A nanobody against a phosphopantetheine binding protein from Myceligenerans

Target sequence, possibly one domain of the protein: MKAEKDERVDPGTMSAAIGETMGEVLGVAALGADEDFFARGGDSLRALEMVSRLGSHPAVPLARSSEAQSRLVESVFVDGTPAGLATVLTEFENH

Starting nanobody: QVQLVESGGGLVQAGASLRLSCAASGSTFIDNVLVVGWYRQAPGKQRELVAAIGSSPTKTNYADSVKGRFTISRDRAKNMVYLQMNSLKPEDTAVYYCNFIFSEGGDLQVSWGQGTQVTVSS

In silico complex, binder last:
């Protein structure tokens, strides 16, 4: 009962999914929670692709709306780590 | 359709300063610009993000190699973005590109300028 909901809102689970998605887009291994997307070779187009993939990722349902997508794109340029983006999504949910 | 035009590049000696400008035109999207970035590409290297600025003046980020030397800023009234480059080094030699990410009708769009050459001689 509660286990299903915990996986979907768990910041650590979202951070891991974001790191995996970043690695897929960059053609490298999954990024750790504190690894910066742009430091690993990211750019504006790859950032848009990464954020778009998060919008359909089952572990990151909070990323689906167009508002979440825009917030994530801006946020990745300011704090481009998986942990940073997971925090942004948690704060967006409470909005 | 958004068109971006960079200016301010050139050939300078190490230690000099340059100020790059980026003007956006051709659309009514100006209030929807989420992020402006400056990228550079040196021969034989991948294009890299140098500086980015978001919706407010305090939402900035810089590559480690330029922190303390480069400053990105926006003039929203003039639809201009600037990159102030101080203490230039030969390693800063590259084509510099301005890049806008903007929202139009709920869709995120990307526009690139054609680039401006910066050459720093020793």
């Amino acid at each position: 009962m509660k286990a299903e909901k915990d996986e979907r809102v768990d910041p650590g689970t979202m951070s891991a999914a974001i790191g995996e998605t970043m690695g897929e887009v960059l053609g490298v291994a999954a990024l750790g929670a504190d690894e910066d997307f742009f430091a690993r070779g990211g750019d504006s187009l790859r950032a848009l692709e990464m954020v778009s993939r998060l919008g359909s990722h089952p572990a990151v349902p909070l990323a689906r709306s167009s508002e979440a997508q825009s917030r994530l794109v801006e946020s990745v340029f300011v704090d481009g780590t998986p942990a940073g983006l997971a925090t942004v999504l948690t704060e967006f949910e409470n909005h | 359709q958004v068109q971006l035009v960079e200016s301010g590049g050139g050939l300078v000696q190490a230690g000099a300063s340059l100020r790059l400008s980026c003007a956006a035109s051709g659309s009514t999207f100006i209030d929807n610009v989420l992020v402006v970035g400056w990228y550079r590409q040196a021969p034989g290297k991948q294009r890299e993000l140098v500086a980015a600025i978001g919706s407010s003046p305090t939402k900035t980020n810089y590559a480690d190699s330029v922190k303390g030397r480069f400053t990105i800023s926006r003039d929203r009234a003039k639809n201009m973005v600037y990159l102030q480059m101080n203490s230039l080094k030969p390693e800063d030699t590259a084509v510099y590109y301005c890049n806008f990410i903007f929202s139009e009708g709920g869709d995120l769009q990307v526009s690139w300028g054609q680039g401006t050459q910066v050459t720093v001689s020793s």

The site on this phosphopantetheine binding protein is mostly helical. Target Phe38, Leu45, Leu48, Val73, Phe77 and Val78 offer hydrophobic surface, with Asp43, Ser44, Ser70 and Glu74 supplying polar groups. The starting nanobody meets it with all three CDR loops and with framework residues Tyr39 and Leu49. Numbering is sequential along each chain and follows no antibody scheme. All structures and binding effects here are computed, not measured.

Each variant is made from the template, the best design so far. The first, E104H, is predicted to match the template as a binder of the target. Neither glutamate nor histidine at this CDR3 position makes a lasting target contact, and the substitution is not kept.

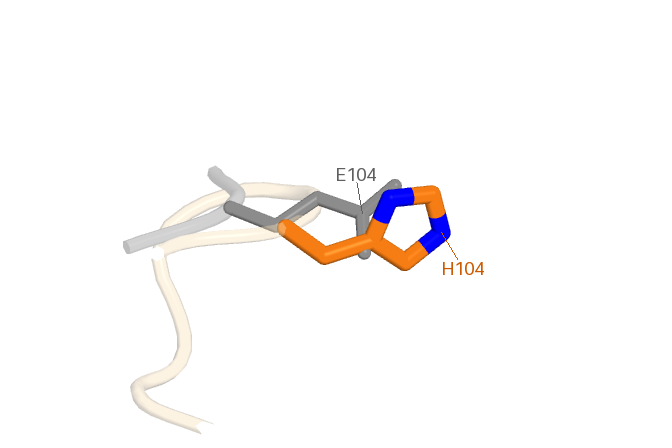
E104H, with no target residue near enough to draw; close-ups show the old side chain in gray, the new in orange and target residues in blue. Only one of the repeated predictions is pictured each time, with dashes for its possible hydrogen bonds; a bond that most other predictions lack is treated as absent in the text.

Owing to P57L, the modelled complex weakens. Pro57 in CDR2 has no stable partner, whereas leucine lies against target Arg71 and Glu74, and the binder backbone at 56 and 57 hydrogen-bonds to Glu74. However, binder Tyr39 loses target Asp43 and the Ser44 backbone, and binder Leu49 leaves target Phe77. The local gain seems not to repay the framework's losses, so proline stays.

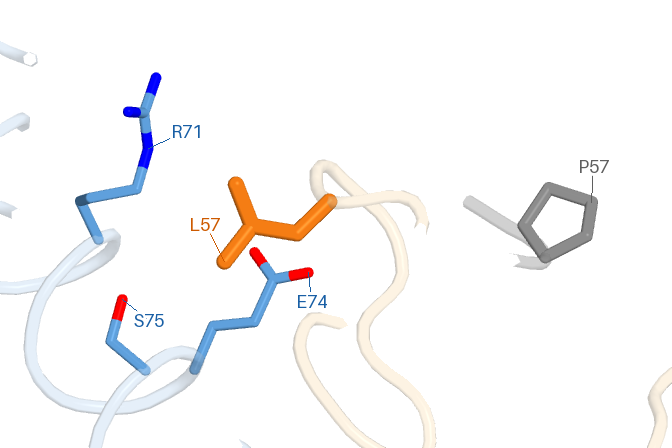
P57L beside target Arg71, Glu74 and Ser75, with the old binder superposed on the new pose.

The predicted affinity of the V35L, S55D variant comes out far behind the template's. In the template, CDR1 Val35 rests on target Glu74 and Phe77, while CDR2 Ser55 hydrogen-bonds to Glu74 through both backbone and side chain. The variant has no reliable bound arrangement. Extra bulk at 35 or an acid facing Glu74 could be responsible.

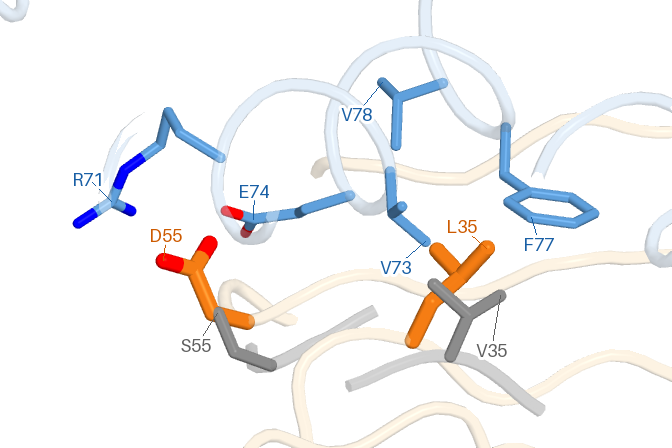
V35L and S55D with target Val73, Glu74, Phe77 and Val78.

By itself, S55D pushes predicted binding sharply downward, and again the binder cannot be placed with confidence. Aspartate replaces a hydroxyl that can donate to target Glu74 with a carboxylate that probably repels it. That is enough to account for the previous result, and leaves the effect of V35L unknown.

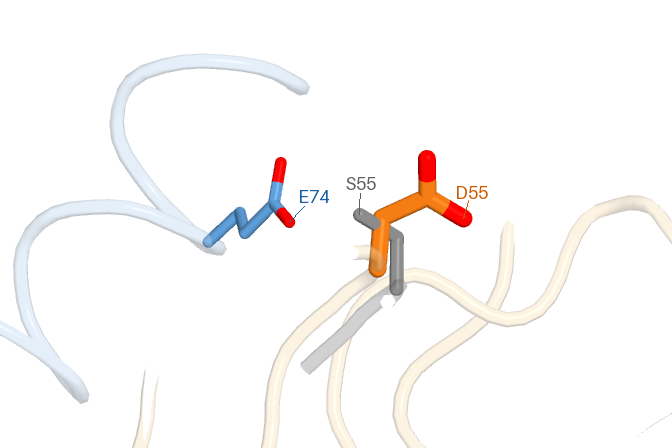
S55D beside target Glu74.

When G54N and S55Y are introduced into the template, predicted binding is weakened. Binder Gly54 only grazes target Glu74, and asparagine adds a hydrogen bond to that residue's backbone, while binder Leu34 also gains contact with it. But Tyr55 keeps none of serine's bonds to Glu74, and the salt bridge from binder Lys59 goes too. The exchange looks poor overall, though neither substitution is isolated.

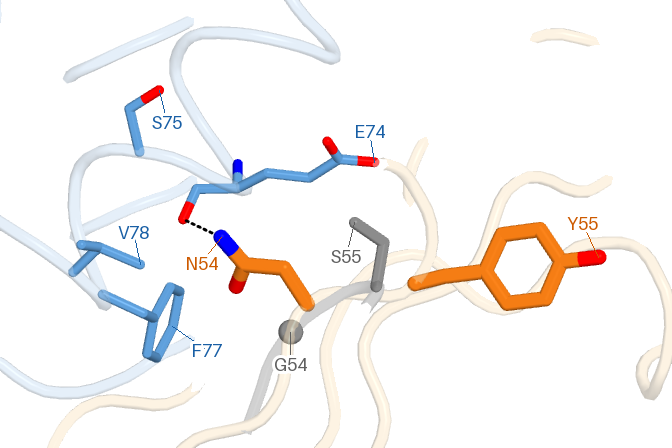
G54N and S55Y with target Glu74, Ser75, Phe77 and Val78.

The pair T28F and V110D is predicted to be favorable for binding. Position 28 in CDR1 stays off the target with either residue. In CDR3, Val110 lies against target Leu45 and Leu48; aspartate gives up Leu45, keeps Leu48, and both touches and hydrogen-bonds to target Ser44, whose side chain loses its bond to binder Tyr39. A carboxylate is a good acceptor for a serine hydroxyl, so V110D is the likelier contributor, although it is not tested alone. Both enter the template.

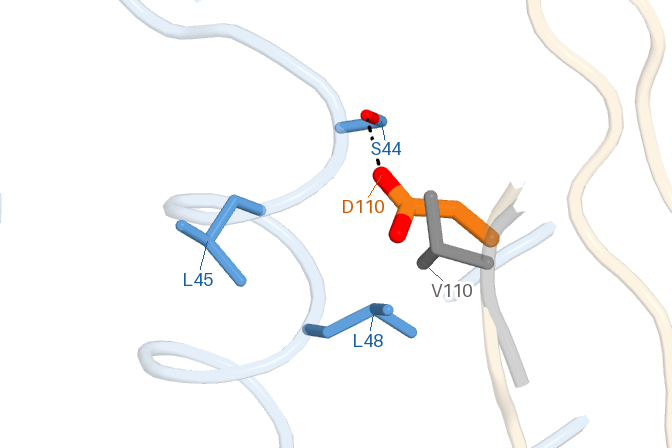
V110D with target Ser44, Leu45 and Leu48.

If L34G and V35E go ahead, the template is expected to remain much the better binder. These CDR1 residues normally cover target Ser70, Glu74 and Phe77, and the variant yields no trustworthy complex. Glycine removes a packing side chain, and glutamate brings charge next to an aromatic ring and another acid. Either could do the damage.

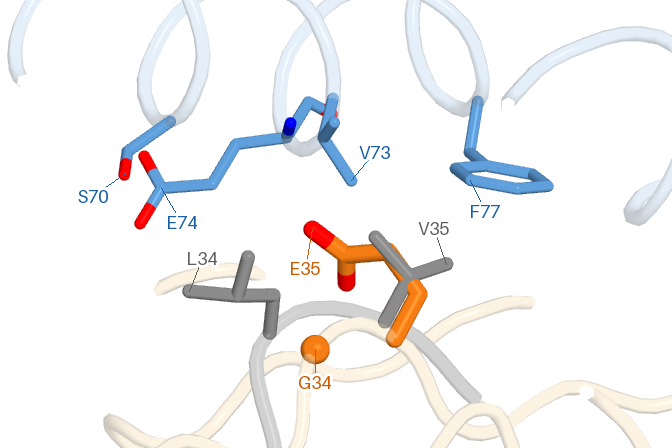
L34G and V35E with target Ser70, Val73, Glu74 and Phe77.

Owing to G54V, the modelled complex strengthens. Where glycine hardly reaches target Glu74, valine packs against both Glu74 and Val78. Binder Leu34 gains Glu74, binder Val35 gains target Val73, and the backbone of binder Ser56 bonds to Glu74. The Ser55 side-chain bond and the Lys59 salt bridge to that glutamate are lost, which suggests that close packing and backbone bonds can more than replace them. Val54 joins the template.

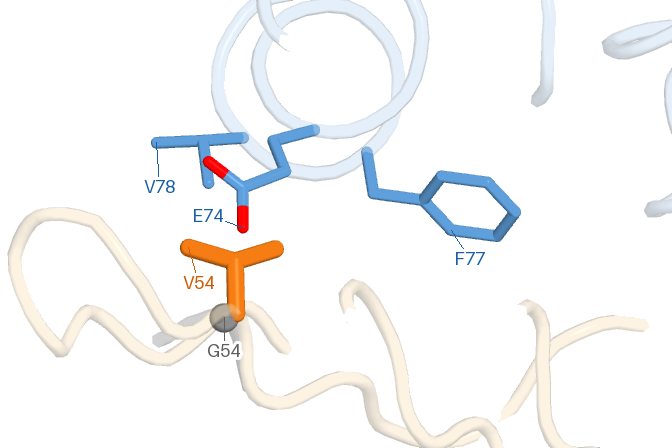
G54V with target Glu74, Phe77 and Val78.

The computed affinity of the V35N, D110F variant falls far behind that of the new template. With no dependable pose, only the old contacts guide us. Asparagine puts an amide where binder Val35 meets target Val73 and Phe77, and phenylalanine cannot reproduce the hydrogen bond from binder Asp110 to target Ser44. Both look mismatched to their surroundings.

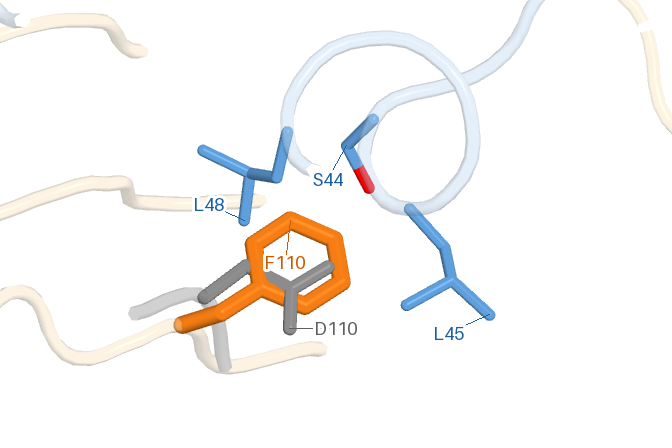
D110F superposed on the earlier pose, with target Ser44, Leu45 and Leu48.

Basically, A52P moves predicted binding nowhere. Alanine and proline at this CDR2 position both touch target Phe77, so either small nonpolar residue seems to serve. The template keeps alanine.

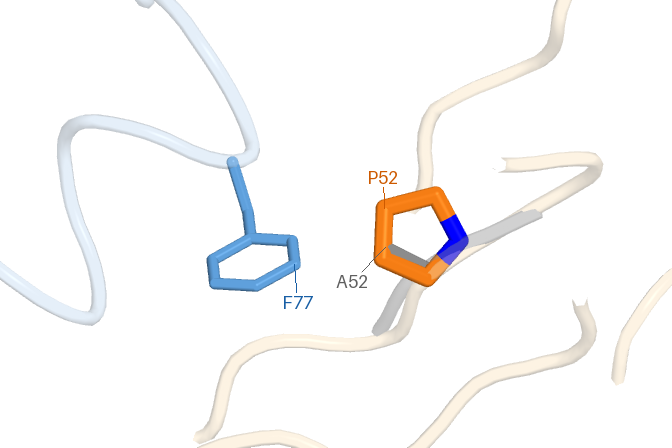
A52P beside target Phe77.

When S56G and D110N are introduced, predicted binding is greatly weakened. Binder Asn110 retains aspartate's contacts with target Ser44 and Leu48, and the Gly56 backbone keeps the bond to target Glu74 and adds one to Arg71. Elsewhere, binder Val35 loses target Val73, and the Ser55 backbone lets go of Glu74. A looser CDR2 or the missing charge at 110 may matter, but the contacts do not explain so large a drop.

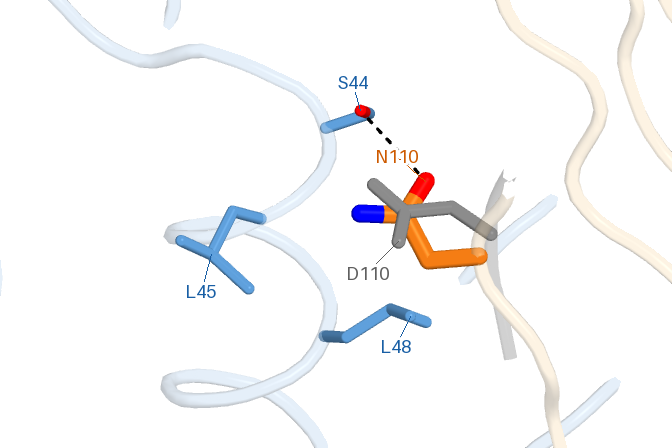
D110N with target Ser44, Leu45 and Leu48.

V54H with S56A is predicted to be strongly unfavorable for binding, and no convincing complex emerges. Histidine may fit badly where binder Val54 sits against target Glu74 and Val78. Alanine could in principle keep the backbone bond from binder Ser56 to Glu74, but its share of the loss is unknown.

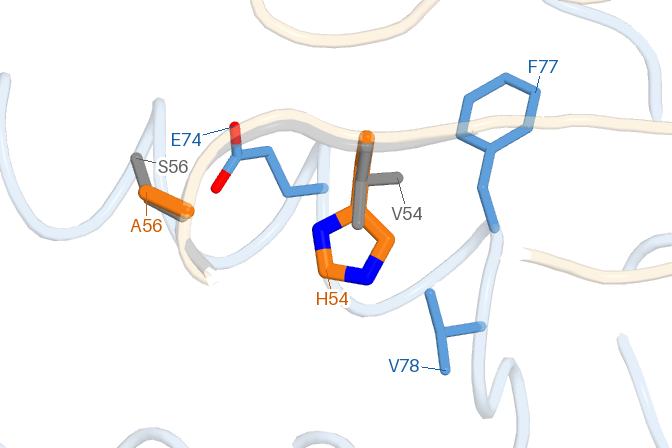
V54H and S56A superposed on the earlier pose, with target Glu74, Phe77 and Val78.

If N61I goes ahead, the variant is expected to match the template. Asn61 in CDR2 hydrogen-bonds to the backbone of target Phe77 and touches Val78; isoleucine simply packs against both. Binder Val54 gains Phe77 and binder Asp110 bonds to the target Leu45 backbone, while binder Val35 loses Val73. The changes appear to cancel, and asparagine stays.

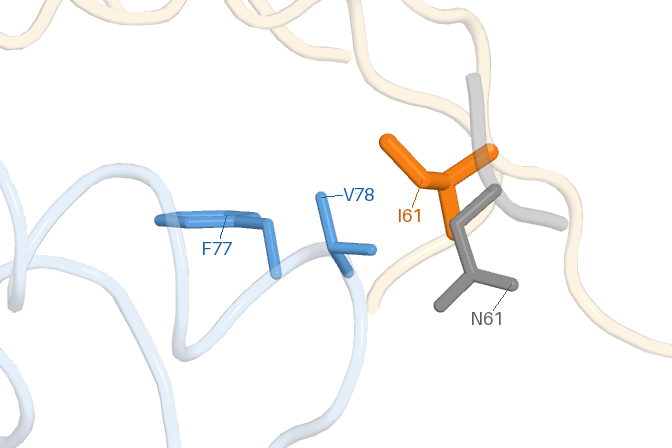
N61I with target Phe77 and Val78.

Owing to A52F and I101L, the modelled complex weakens severely. Binder Ala52 and CDR3 Ile101 both contact target Phe77 in the template, with Ile101 also reaching Ser44 and Val73. The variant has no settled placement. A phenyl ring at 52 may crowd Phe77, although leucine's different branching could also disturb the fit.

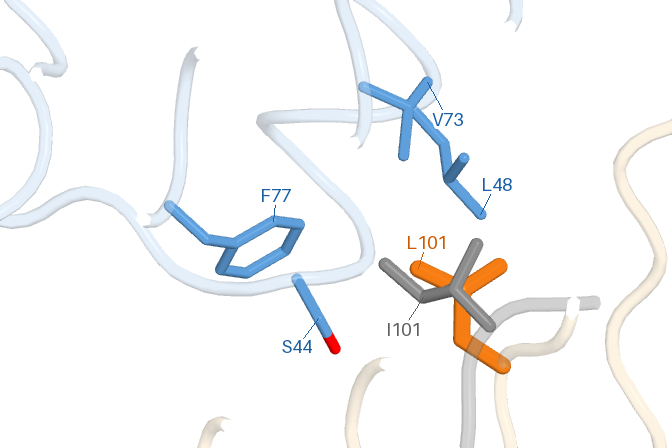
I101L with target Ser44, Leu48, Val73 and Phe77.

The predicted affinity of the V35L, L108P variant comes out far behind, with no credible pose to inspect. Leu108 in CDR3 normally covers target Leu48, Gln69 and Val73, and proline would shorten that reach and constrain the loop. Leucine at 35 may also be too large beside target Val73 and Phe77, but it again comes with another suspect.

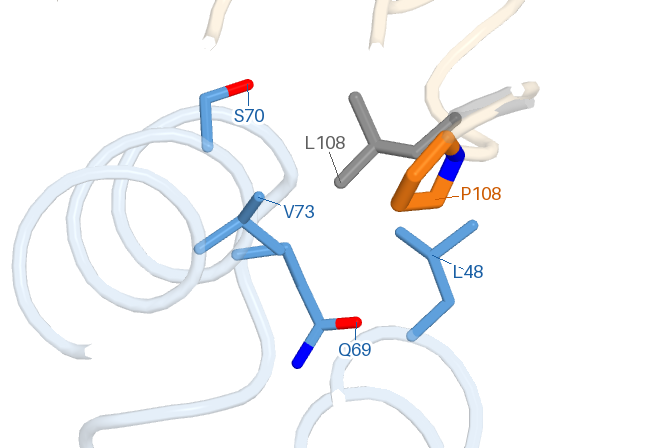
L108P superposed on the earlier pose, with target Leu48, Gln69, Ser70 and Val73.

Together, N61S and I101T push predicted binding downward. Binder Ser61 keeps the bond to the target Phe77 backbone but packs against Phe77 instead of Val78. Binder Thr101 keeps target Ser44 and trades Val73 and Phe77 for Leu45. The nanobody shifts, moving CDR1 off target Ser70 and Val73 toward Ser44 and Leu48. A smaller, more polar residue at 101 may anchor it less well.

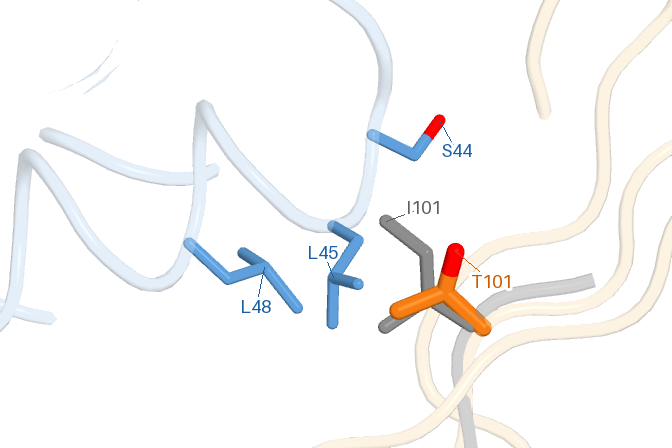
I101T with target Ser44, Leu45 and Leu48, the old binder superposed on the new pose.

When I101K is introduced alone, predicted binding is drastically weakened, and the binding geometry becomes uncertain. Binder Ile101 sits against target Ser44, Val73 and Phe77, so lysine would probably have to bury its charge in largely nonpolar surroundings.

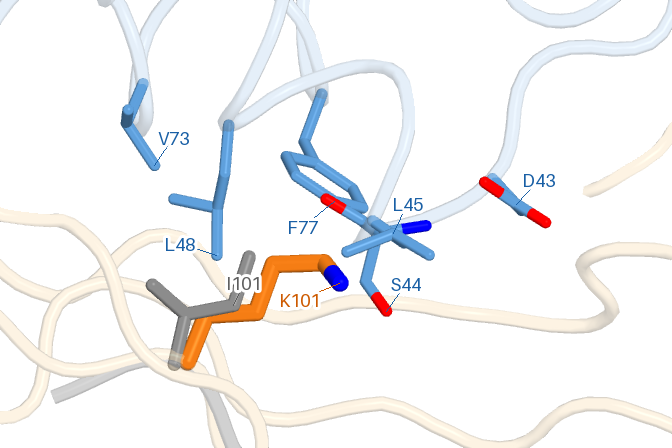
I101K superposed on the earlier pose, with target Asp43, Ser44, Leu48, Val73 and Phe77.

I30G with L108Y is predicted to be favorable for binding. Position 30 in CDR1 has no persistent contact before or after. Binder Tyr108 retains leucine's contacts with target Leu48, Gln69 and Val73, adds Ser70, and hydrogen-bonds to the Ser70 backbone. Binder Leu34 picks up Val73 as Ile101 releases it, and Asp110 leaves Leu48. A ring that packs and also carries a hydroxyl plausibly explains the gain, though I30G may contribute. Both are carried forward.

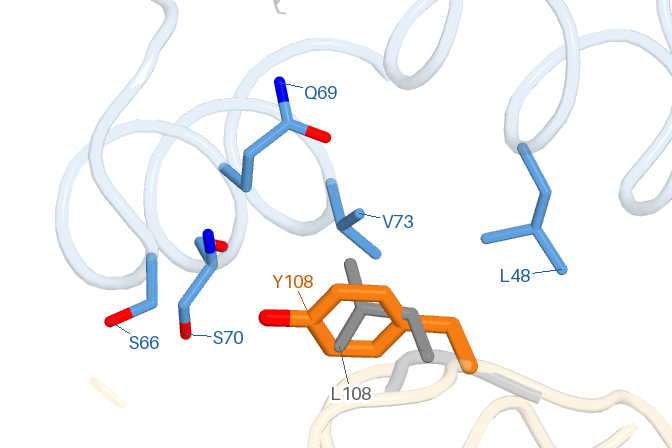
L108Y with target Leu48, Ser66, Gln69, Ser70 and Val73.

If I101V and Q109G go ahead, the variant is expected to bind about as well as the template. Valine keeps isoleucine's current contacts with target Leu48 and Phe77 but loses Ser44, and binder position 109 only brushes Leu48 either way. Binder Leu34 loses target Ser70 and binder Leu49 loses Phe77, at no evident net cost. Neither substitution is kept.

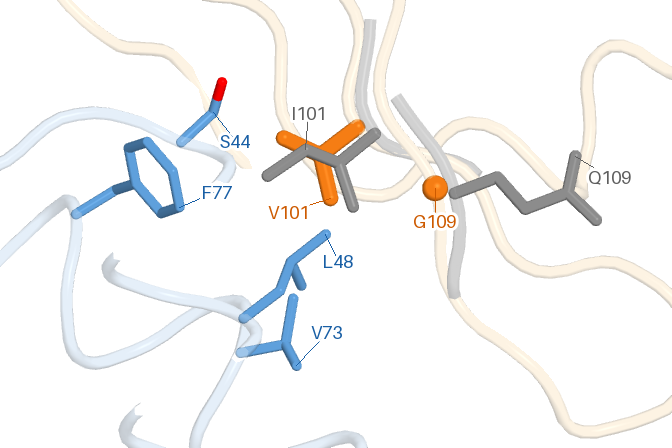
I101V and Q109G with target Ser44, Leu48, Val73 and Phe77.

The best design overall therefore carries T28F, I30G, G54V, L108Y and V110D. It is predicted to bind far better than the starting nanobody, and its interface is modelled with confidence.

Final sequence: QVQLVESGGGLVQAGASLRLSCAASGSFFGDNVLVVGWYRQAPGKQRELVAAIVSSPTKTNYADSVKGRFTISRDRAKNMVYLQMNSLKPEDTAVYYCNFIFSEGGDYQDSWGQGTQVTVSS

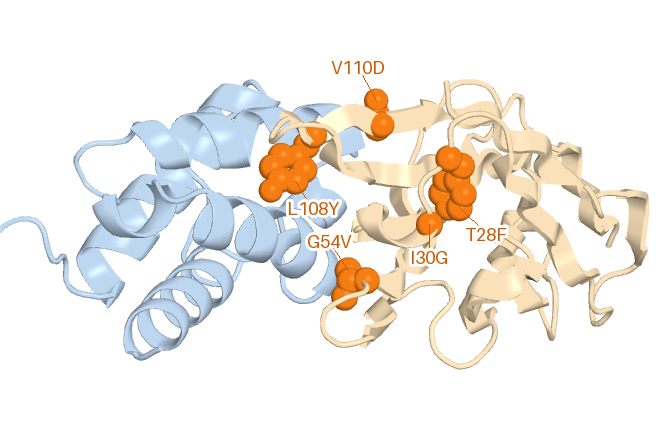
The final complex, with the target pale blue, the binder pale orange and side chains that differ from the start as orange spheres.

The predictions favor a binder that covers target Val73, Phe77 and Val78 with compact nonpolar side chains: valine at 35 and 54, alanine or proline at 52, and isoleucine or valine at 101, flanked by Leu34 and Leu49. Around that patch they favor well-placed hydrogen bonds. The binder backbone at 55 and 56 holds target Glu74, binder Tyr39, Asn99 and Asp110 engage target Ser44, and binder Tyr108 lies across target Leu48 and Val73 to reach the Ser70 backbone. Binder position 61 accepts either asparagine's hydrogen bond or isoleucine's packing.

The clearest things to avoid in the binder are an acid at 55, facing target Glu74, and lysine at 101, with leucine at 57 a lesser liability. Polar residues at 35, bulky rings at 52 or 54, proline at 108 and replacement of Asp110 also accompany large predicted losses, but only in paired substitutions, so those warnings are less certain.